# Design review: a minibinder for putative 4-hydroxy-4-methyl-2-oxoglutarate aldolase

The target is a putative 4-hydroxy-4-methyl-2-oxoglutarate aldolase.

Target sequence: MEFQTADLCDANESRVKIVSPMFRSYGGRGAFCGRITTLKVFEDNSLVRTALEGPGQGKVLVVDGGGSMRCALVGDQLALLGVKNQWAGVIVYGCIRDSKAIGTMELGVFALGSHPLKSIKKGAGDVDIAVTFGGVTFTPGHFIYADEDGVVVSESSLL

Starting binder sequence: SNPENKLPPEEEKEYDKQYIKHRLIRALEIGDKEEFRELMRKLVKLLRDDPVALAKILDEIARQ

Predicted complex (target, then binder):
């Protein structure tokens, strides 16, 4: 499962959508890919926990947090669930916390930034709907590829 | 869908407002003109009958 997003773009120009540059890498895995599953939440990580408690099966969890920079949606406990349950990675349109610990884990974690405050837990949000940010729509079951150069999505596998 | 993941109507409107607000802030930061235009349309549609709330949200975005 080795790839470079630049090579994928060069070989598959008509099949790829490229996410605008916005993410920082926090996980111990600098490149990761898999089938997309999505969440749409706002300052509430209940559904993020529920998703990561489930079997990852090498998938990437795309968390549309609305771009909030006021709290973290993922900390070390949830990231550990991602590792335990075989997720390839988590992409957070929002913030994470516990970045030092997360950086030691075999998990891809991209986010807009870090924030020390936790989110609330009211259980609100949507699961497995199409979400749109960074000029790209992330559709459940499609594919995502992330590395040091960026994030690319496609309807079918590029590998 | 899961009914336990739904907010009461008043809270849902506040949730949508804050979601769109923060999405707009991010679109401005990255210079995504098309996303900004689409989100502004959604914000106006959500708040067209409450111009005070609309003005307040725009004011908050401007302060970012």
């Amino acid at each position: 499962m080795e790839f470079q997003t630049a090579d994928l773009c060069d070989a598959n120009e008509s099949r790829v959508k490229i996410v605008s540059p916005m993410f920082r890498s926090y996980g111990g895995r600098g490149a990761f890919c898999g089938r997309i599953t999505t969440l749409k939440v706002f300052e509430d990580n209940s559904l993020v926990r529920t998703a990561l408690e489930g079997p990852g099966q090498g998938k990437v969890l795309v968390v549309d947090g609305g771009g909030s920079m006021r709290c973290a949606l993922v900390g070390d406990q949830l990231a550990l669930l991602g590792v335990k349950n075989q997720w390839a990675g988590v992409i957070v349109y929002g913030c994470i916390r516990d970045s030092k610990a997360i950086g030691t884990m075999e998990l891809g974690v991209f986010a807009l930034g870090s924030h020390p405050l936790k989110s609330i837990k009211k259980g609100a949000g949507d699961v497995d709907i199409a979400v749109t940010f960074g000029g790209v729509t992330f559709t459940p079951g499609h594919f995502i590829y992330a590395d040091e150069d960026g994030v690319v999505v496609s309807e079918s596998s590029l590998l | 869908s899961n009914p336990e993941n739904k907010l009461p109507p008043e809270e849902e409107k506040e949730y949508d407002k804050q979601y769109i607000k923060h999405r707009l802030i991010r679109a401005l930061e990255i210079g995504d003109k098309e996303e900004f235009r689409e989100l502004m349309r959604k914000l106006v549609k959500l708040l067209r009958d409450d111009p005070v709330a609309l003005a307040k949200i725009l004011d908050e975005i401007a302060r970012q």

None of these binders has been made or assayed, and all structures and binding effects are computed predictions.

## E4Y/Y19H

Binder loop residue Glu4 grazes target Gly123, while Tyr19, on the first helix, lies against target Lys40, Phe42, Asp64 and Gly66 and hydrogen-bonds to Asp64. Once E4Y/Y19H is in the sequence, predicted affinity is far lower. The mutant has no reliable placement. Histidine may be too short to reach Asp64, but either change could be responsible.

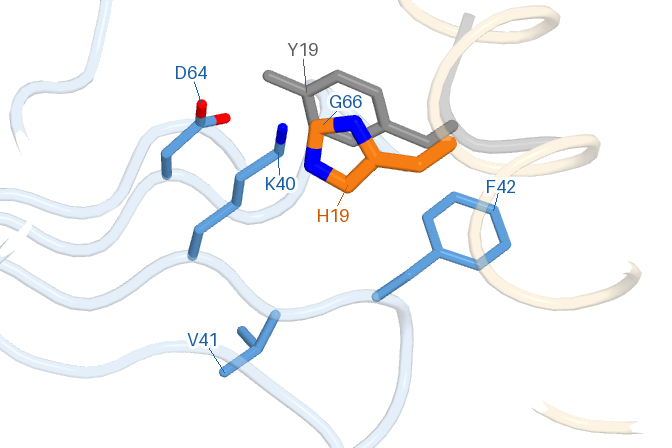
Y19H near target Lys40, Phe42 and Asp64, with the old side chain gray, the new one orange and target residues blue. Dashes in these pictures mark polar contacts in a single prediction; the text counts only contacts that most of the models share.

## H22F

His22, on the binder's first helix, rests against target Phe42, Ser68 and Arg70. As I read the prediction, H22F is a large loss for binding. No convincing complex emerges, which suggests that this partly polar site needs more than an aromatic ring.

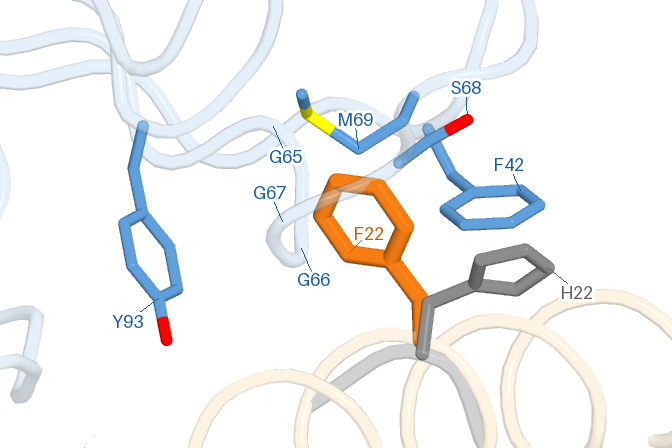
H22F overlaid on the parent's pose, near target Phe42, Ser68 and Met69.

## E11Q/Y19F

In the binder's first helix, Glu11 brushes target Lys122 and Tyr19 hydrogen-bonds to target Asp64. Relative to the parent sequence, E11Q/Y19F is predicted to strongly disfavor complex formation. The new contacts are uncertain. A charge and a hydroxyl disappear together, so this mutant cannot separate their effects.

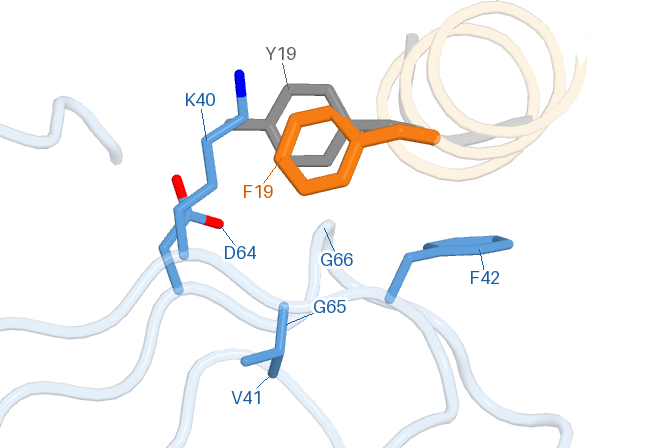
Y19F beside target Lys40, Phe42 and Asp64.

## N5L

Binder loop residue Asn5 touches target Leu47 and shares a backbone hydrogen bond with target Gly125. In the model, N5L renders the binder far less sticky toward the target. Its position becomes unclear. Leucine looks a natural partner for Leu47, but may suit the neighboring polar backbone poorly.

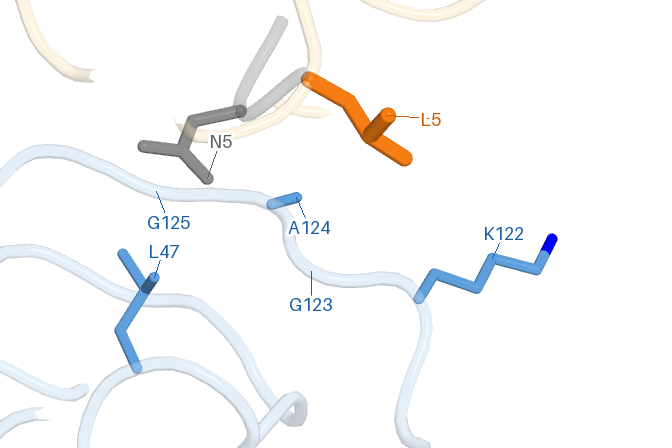
N5L beside target Leu47, Ala124 and Gly125.

## H22R

Arginine replaces binder His22, whose ring meets target Phe42, Ser68 and Arg70. With H22R in place, affinity is expected to be much lower. The mutant cannot be placed with confidence, plausibly because its long, positive side chain is repelled by Arg70.

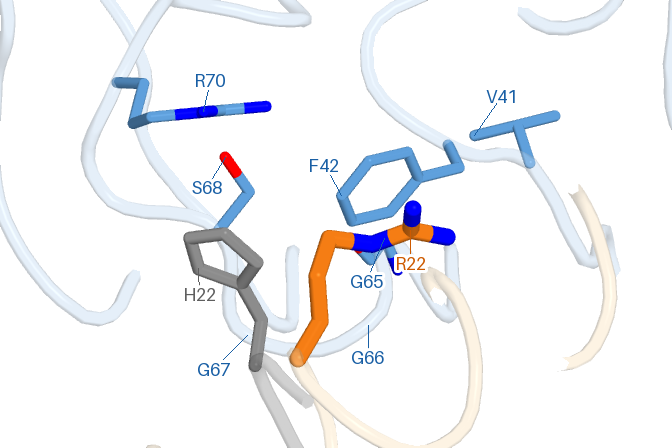
H22R overlaid on the parent's pose, near target Phe42, Ser68 and Arg70.

## Y19F

This change removes only the hydroxyl of binder Tyr19, the group that bonds to target Asp64. I read Y19F as a large predicted loss for binding. No dependable arrangement remains despite the retained ring, pointing to the hydrogen bond as important. Y19F alone could therefore account for the E11Q/Y19F result.

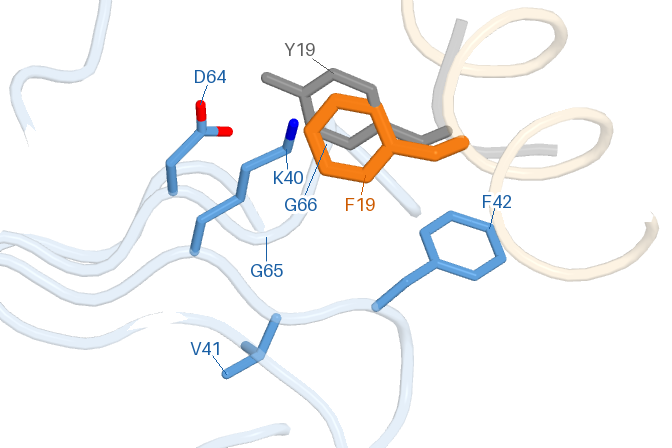
Y19F among target Phe42, Asp64 and Gly66.

## R26V

Arg26, on the binder's first helix, hydrogen-bonds to the backbone of target Gly67 and lies along target Tyr93 and Leu112. Compared with the parent sequence, R26V seems to disfavor the modelled complex. The loss is milder than the preceding ones, though the placement is again unreliable. Valine probably lacks the reach, and its side chain cannot donate a hydrogen bond.

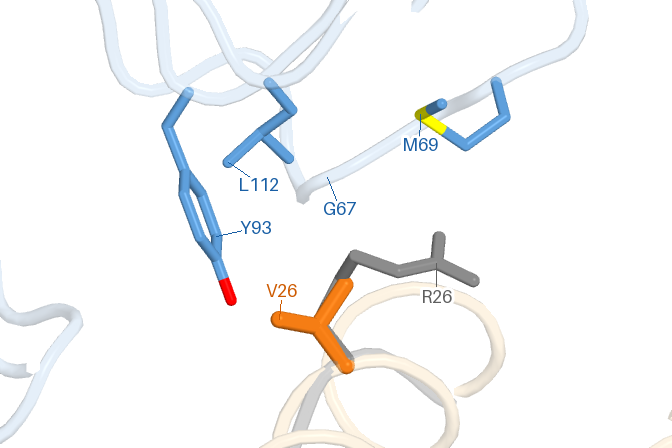
R26V near target Gly67, Tyr93 and Leu112.

## Y19S/E35T

Binder Tyr19 sits among target Lys40, Phe42, Asp64 and Gly66, while Glu35, on the second helix, just reaches target Phe133. By computation, Y19S/E35T leaves the binder much less sticky. Its contacts are unresolved. Serine's hydroxyl presumably falls short of Asp64 without the ring, although E35T may contribute.

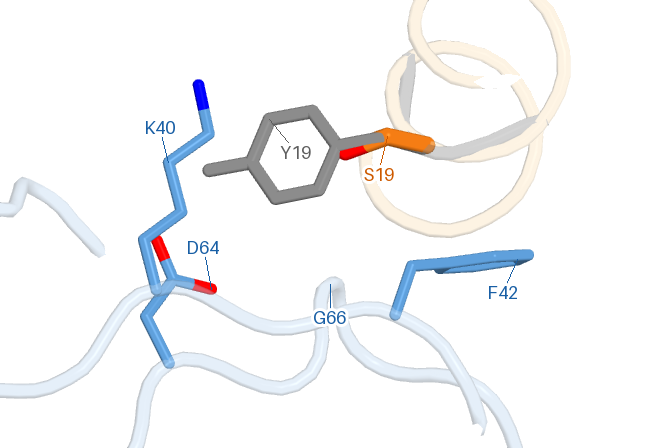
Y19S overlaid on the parent's pose, near target Lys40, Phe42 and Asp64.

## D32E

Asp32, in the loop after the binder's first helix, makes only glancing contact with target Gly134 and Gly135. Once D32E is present, predicted affinity is far higher. Glu32 hydrogen-bonds to target Ser20 and settles against Gly134, while binder Glu35 gains packing with target Phe133 and a hydrogen bond to the Gly135 backbone. The extra methylene likely supplies the reach to seat this region. This mutant becomes the parent sequence.

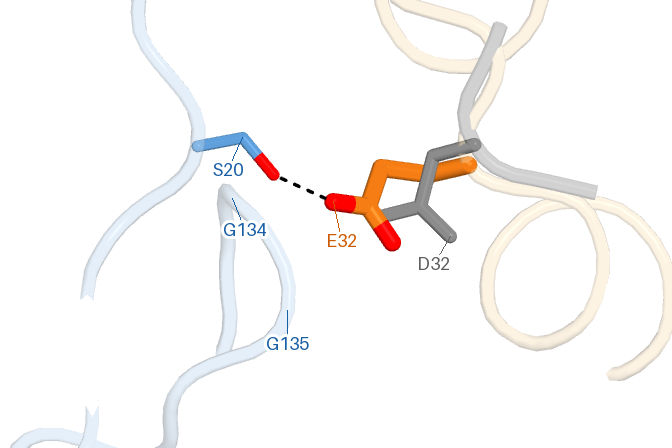
D32E beside target Ser20, Gly134 and Gly135.

## R23F

Arg23, on the binder's first helix, contacts target Gly66, Tyr93 and Phe133 and hydrogen-bonds to the target backbone at Gly66 and Thr132. The way I see the calculation, R23F is a major loss for binding. No trustworthy pose results. Phenylalanine could suit the aromatic neighbors, but arginine's flexible, hydrogen-bonding side chain appears to matter more.

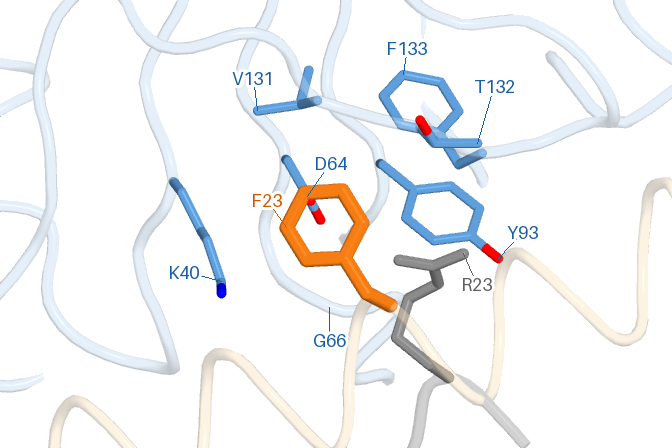
R23F overlaid on the parent's pose, near target Asp64, Tyr93, Thr132 and Phe133.

## Y19L

Binder Tyr19 still meets target Lys40, Phe42 and Gly66 and bonds to Asp64. Relative to the parent sequence, Y19L is computed to weigh heavily against complex formation. The docking is uncertain. As with phenylalanine, hydrophobic bulk apparently cannot replace a ring that presents a hydroxyl.

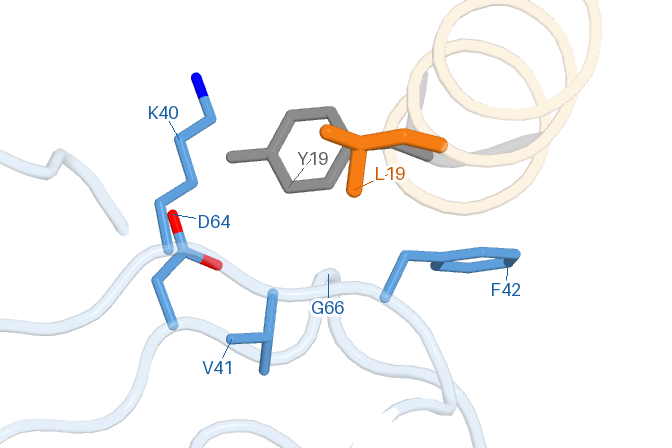
Y19L beside target Lys40, Phe42 and Asp64.

## N5Y/E32V

In the binder's loops, Asn5 now touches target Leu47 and Ala124, while Glu32 bonds to target Ser20 and contacts Gly134. In the prediction, N5Y/E32V makes the binder stickier. Tyr5 lies against target Leu47 and Val127 and recovers the backbone bond to Gly125. Val32 keeps Gly134 but loses Ser20, and binder Arg26 regains target Leu112.

Broader packing by tyrosine may explain the gain, but neither change is isolated. The Ser20 bond seems dispensable here. Both changes join the parent sequence.

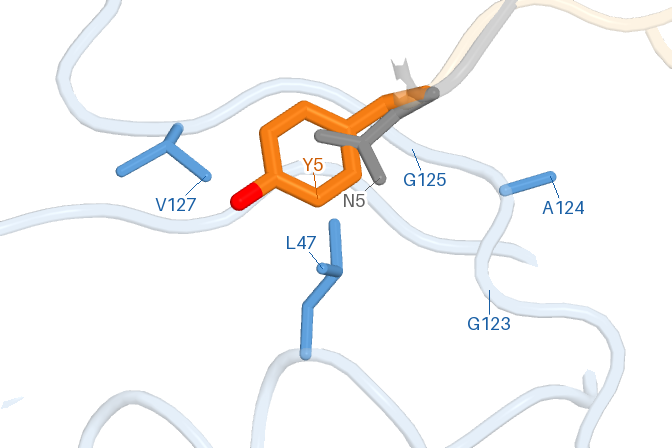
N5Y beside target Leu47, Gly125 and Val127.

## Y5E/Q18F

Binder Tyr5 covers target Leu47 and Val127, and Gln18, on the first helix, leans on target Phe42. With Y5E/Q18F in the sequence, expected affinity is far lower. The model finds no secure fit. A carboxylate beside two hydrophobic residues is a plausible cause, as is crowding by binder Phe18.

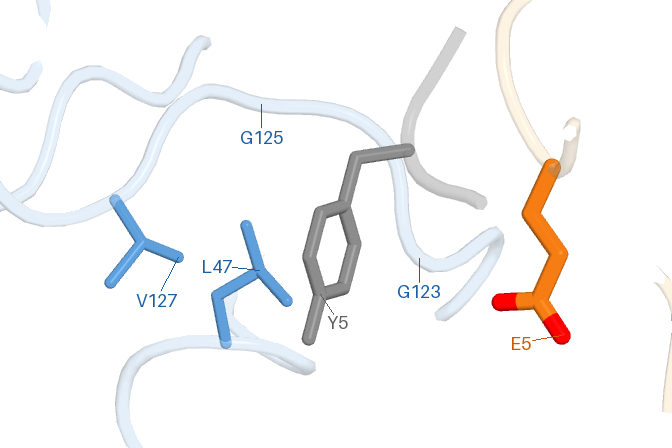
Y5E overlaid on the parent's pose, near target Leu47, Gly125 and Val127.

## E12Q

Glu12, on the binder's first helix, has no persistent contact with the target. To my eye, E12Q is a gain for predicted binding. Gln12 makes no lasting contact either, but binder Leu7 now meets target Lys122, and binder Tyr15 meets target Ala124. Removing a charge from this acidic stretch may help it settle, though no direct contact explains the gain. E12Q is carried forward.

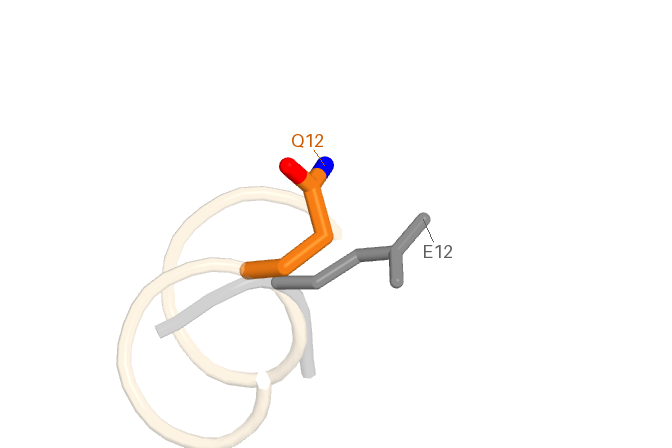
E12Q, with no target residue close enough to draw.

## Y19L with Tyr5, Gln12 and Val32

In the updated parent sequence, binder Tyr19 retains its packing and its bond to target Asp64. Against this parent, Y19L appears to strongly disfavor the computed complex. Again no clear binding mode emerges, so the gains elsewhere do not seem to relieve the dependence on tyrosine.

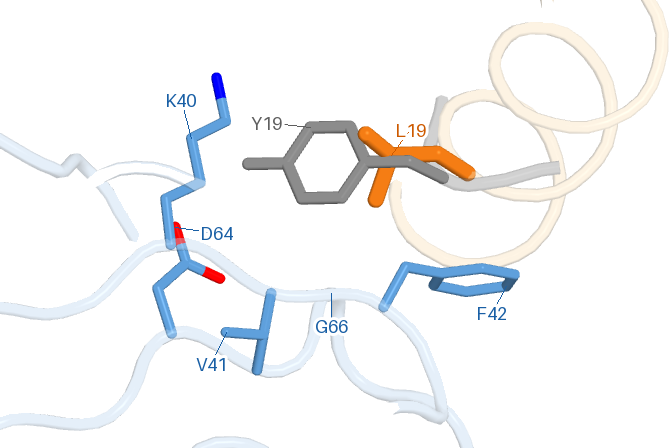
Y19L among target Phe42, Asp64 and Gly66.

## Y5H

Binder Tyr5 rests on target Leu47 and pairs its backbone with target Gly125. As modelled, Y5H leaves the binder about as sticky as before. His5 keeps both interactions, touches target Ala124 and hydrogen-bonds to the backbone of target Gly123. These additions may offset the smaller ring. The parent sequence keeps Tyr5.

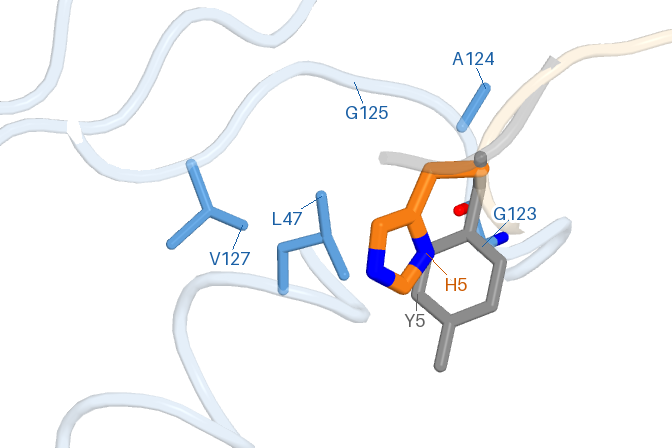
Y5H beside target Leu47, Gly123, Ala124 and Gly125.

## K6E

Binder loop residue Lys6 forms a salt bridge with target Asp126. Once K6E is introduced, predicted affinity is lower. Glu6 finds no stable partner, binder Tyr5 loses its bond to target Gly125, and binder Leu7 and Glu11 lose their respective packing and salt bridge with target Lys122. Repulsion from Asp126 probably loosens the whole segment.

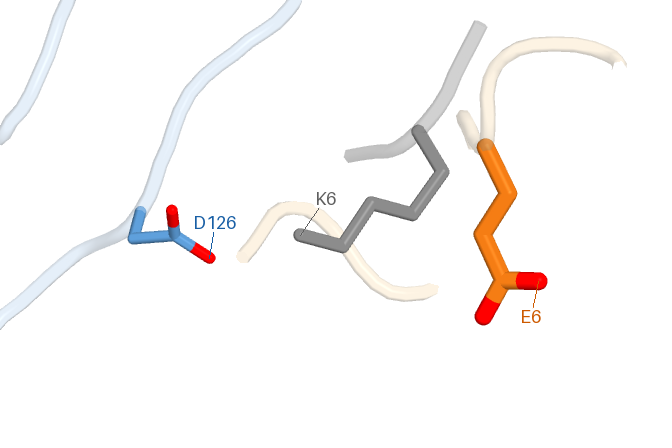
K6E beside target Asp126.

## E4W

Binder loop residue Glu4 has no consistent target contact in this parent. I take E4W to be a loss for modelled binding. Trp4 gains no firm contact, and the same links to target Gly125 and Lys122 disappear as with K6E. The bulky indole may shift the loop, which would make this an indirect effect.

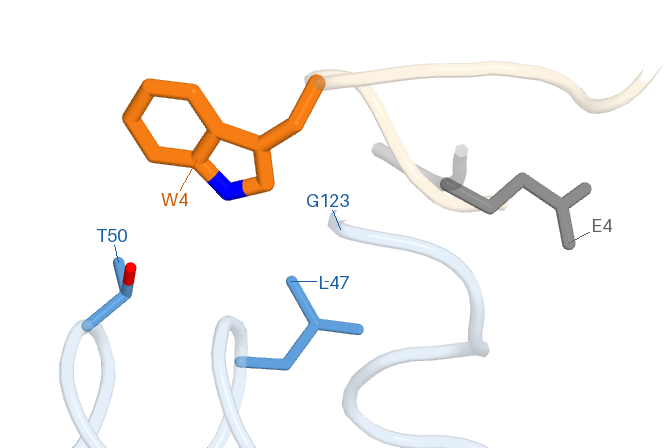
E4W near target Leu47, Thr50 and Gly123, with the parent overlaid on the mutant's pose.

## N5Y/E12Q/D32V

The best design overall carries N5Y/E12Q/D32V, reaching Val32 by way of glutamate. It is predicted to bind far better than the starting binder, with a confidently modelled interface.

Final binder sequence: SNPEYKLPPEEQKEYDKQYIKHRLIRALEIGVKEEFRELMRKLVKLLRDDPVALAKILDEIARQ

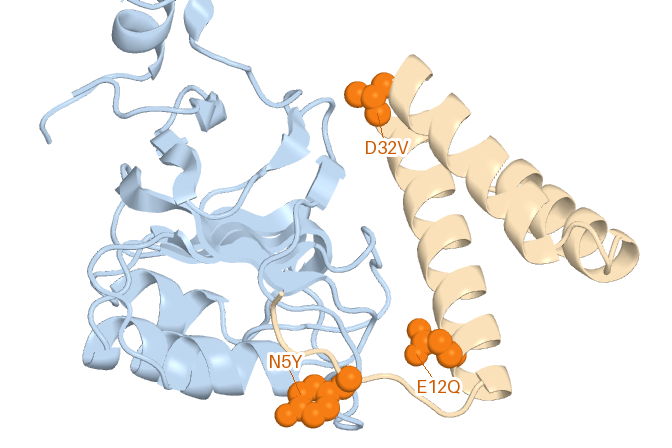
The final complex, with the target pale blue, the binder pale orange and the N5Y/E12Q/D32V side chains as orange spheres.

## What this target wants from a binder

The predictions favor a helix that combines packing with precise polar contacts around target Phe42 and Asp64. Binder position 19 needs tyrosine, apparently for its bond to Asp64, and phenylalanine and leucine are both costly. Position 22 prefers histidine to phenylalanine or arginine. Binder Arg23 and Arg26 supply long side chains that reach the target backbone, with Arg23 also bridging to target Asp64, and the hydrophobic replacement tried at each fares worse.

In the binder's N-terminal loop, the models favor a ring with a polar group at position 5, tyrosine or histidine, against target Leu47, and lysine at position 6 opposite target Asp126. They argue against tryptophan at 4, leucine at 5 and glutamate at 6. Nearby, neutral Gln12 is preferred to glutamate despite lacking a steady contact.

Beside target Gly134, binder position 32 does better with glutamate than aspartate, and valine is supported only in combination with N5Y. Binder Glu35 extends this patch to target Phe133 and the adjacent backbone. Binder Lys21 remains close to the like-charged target Arg70, and the effect of changing it is unexplored.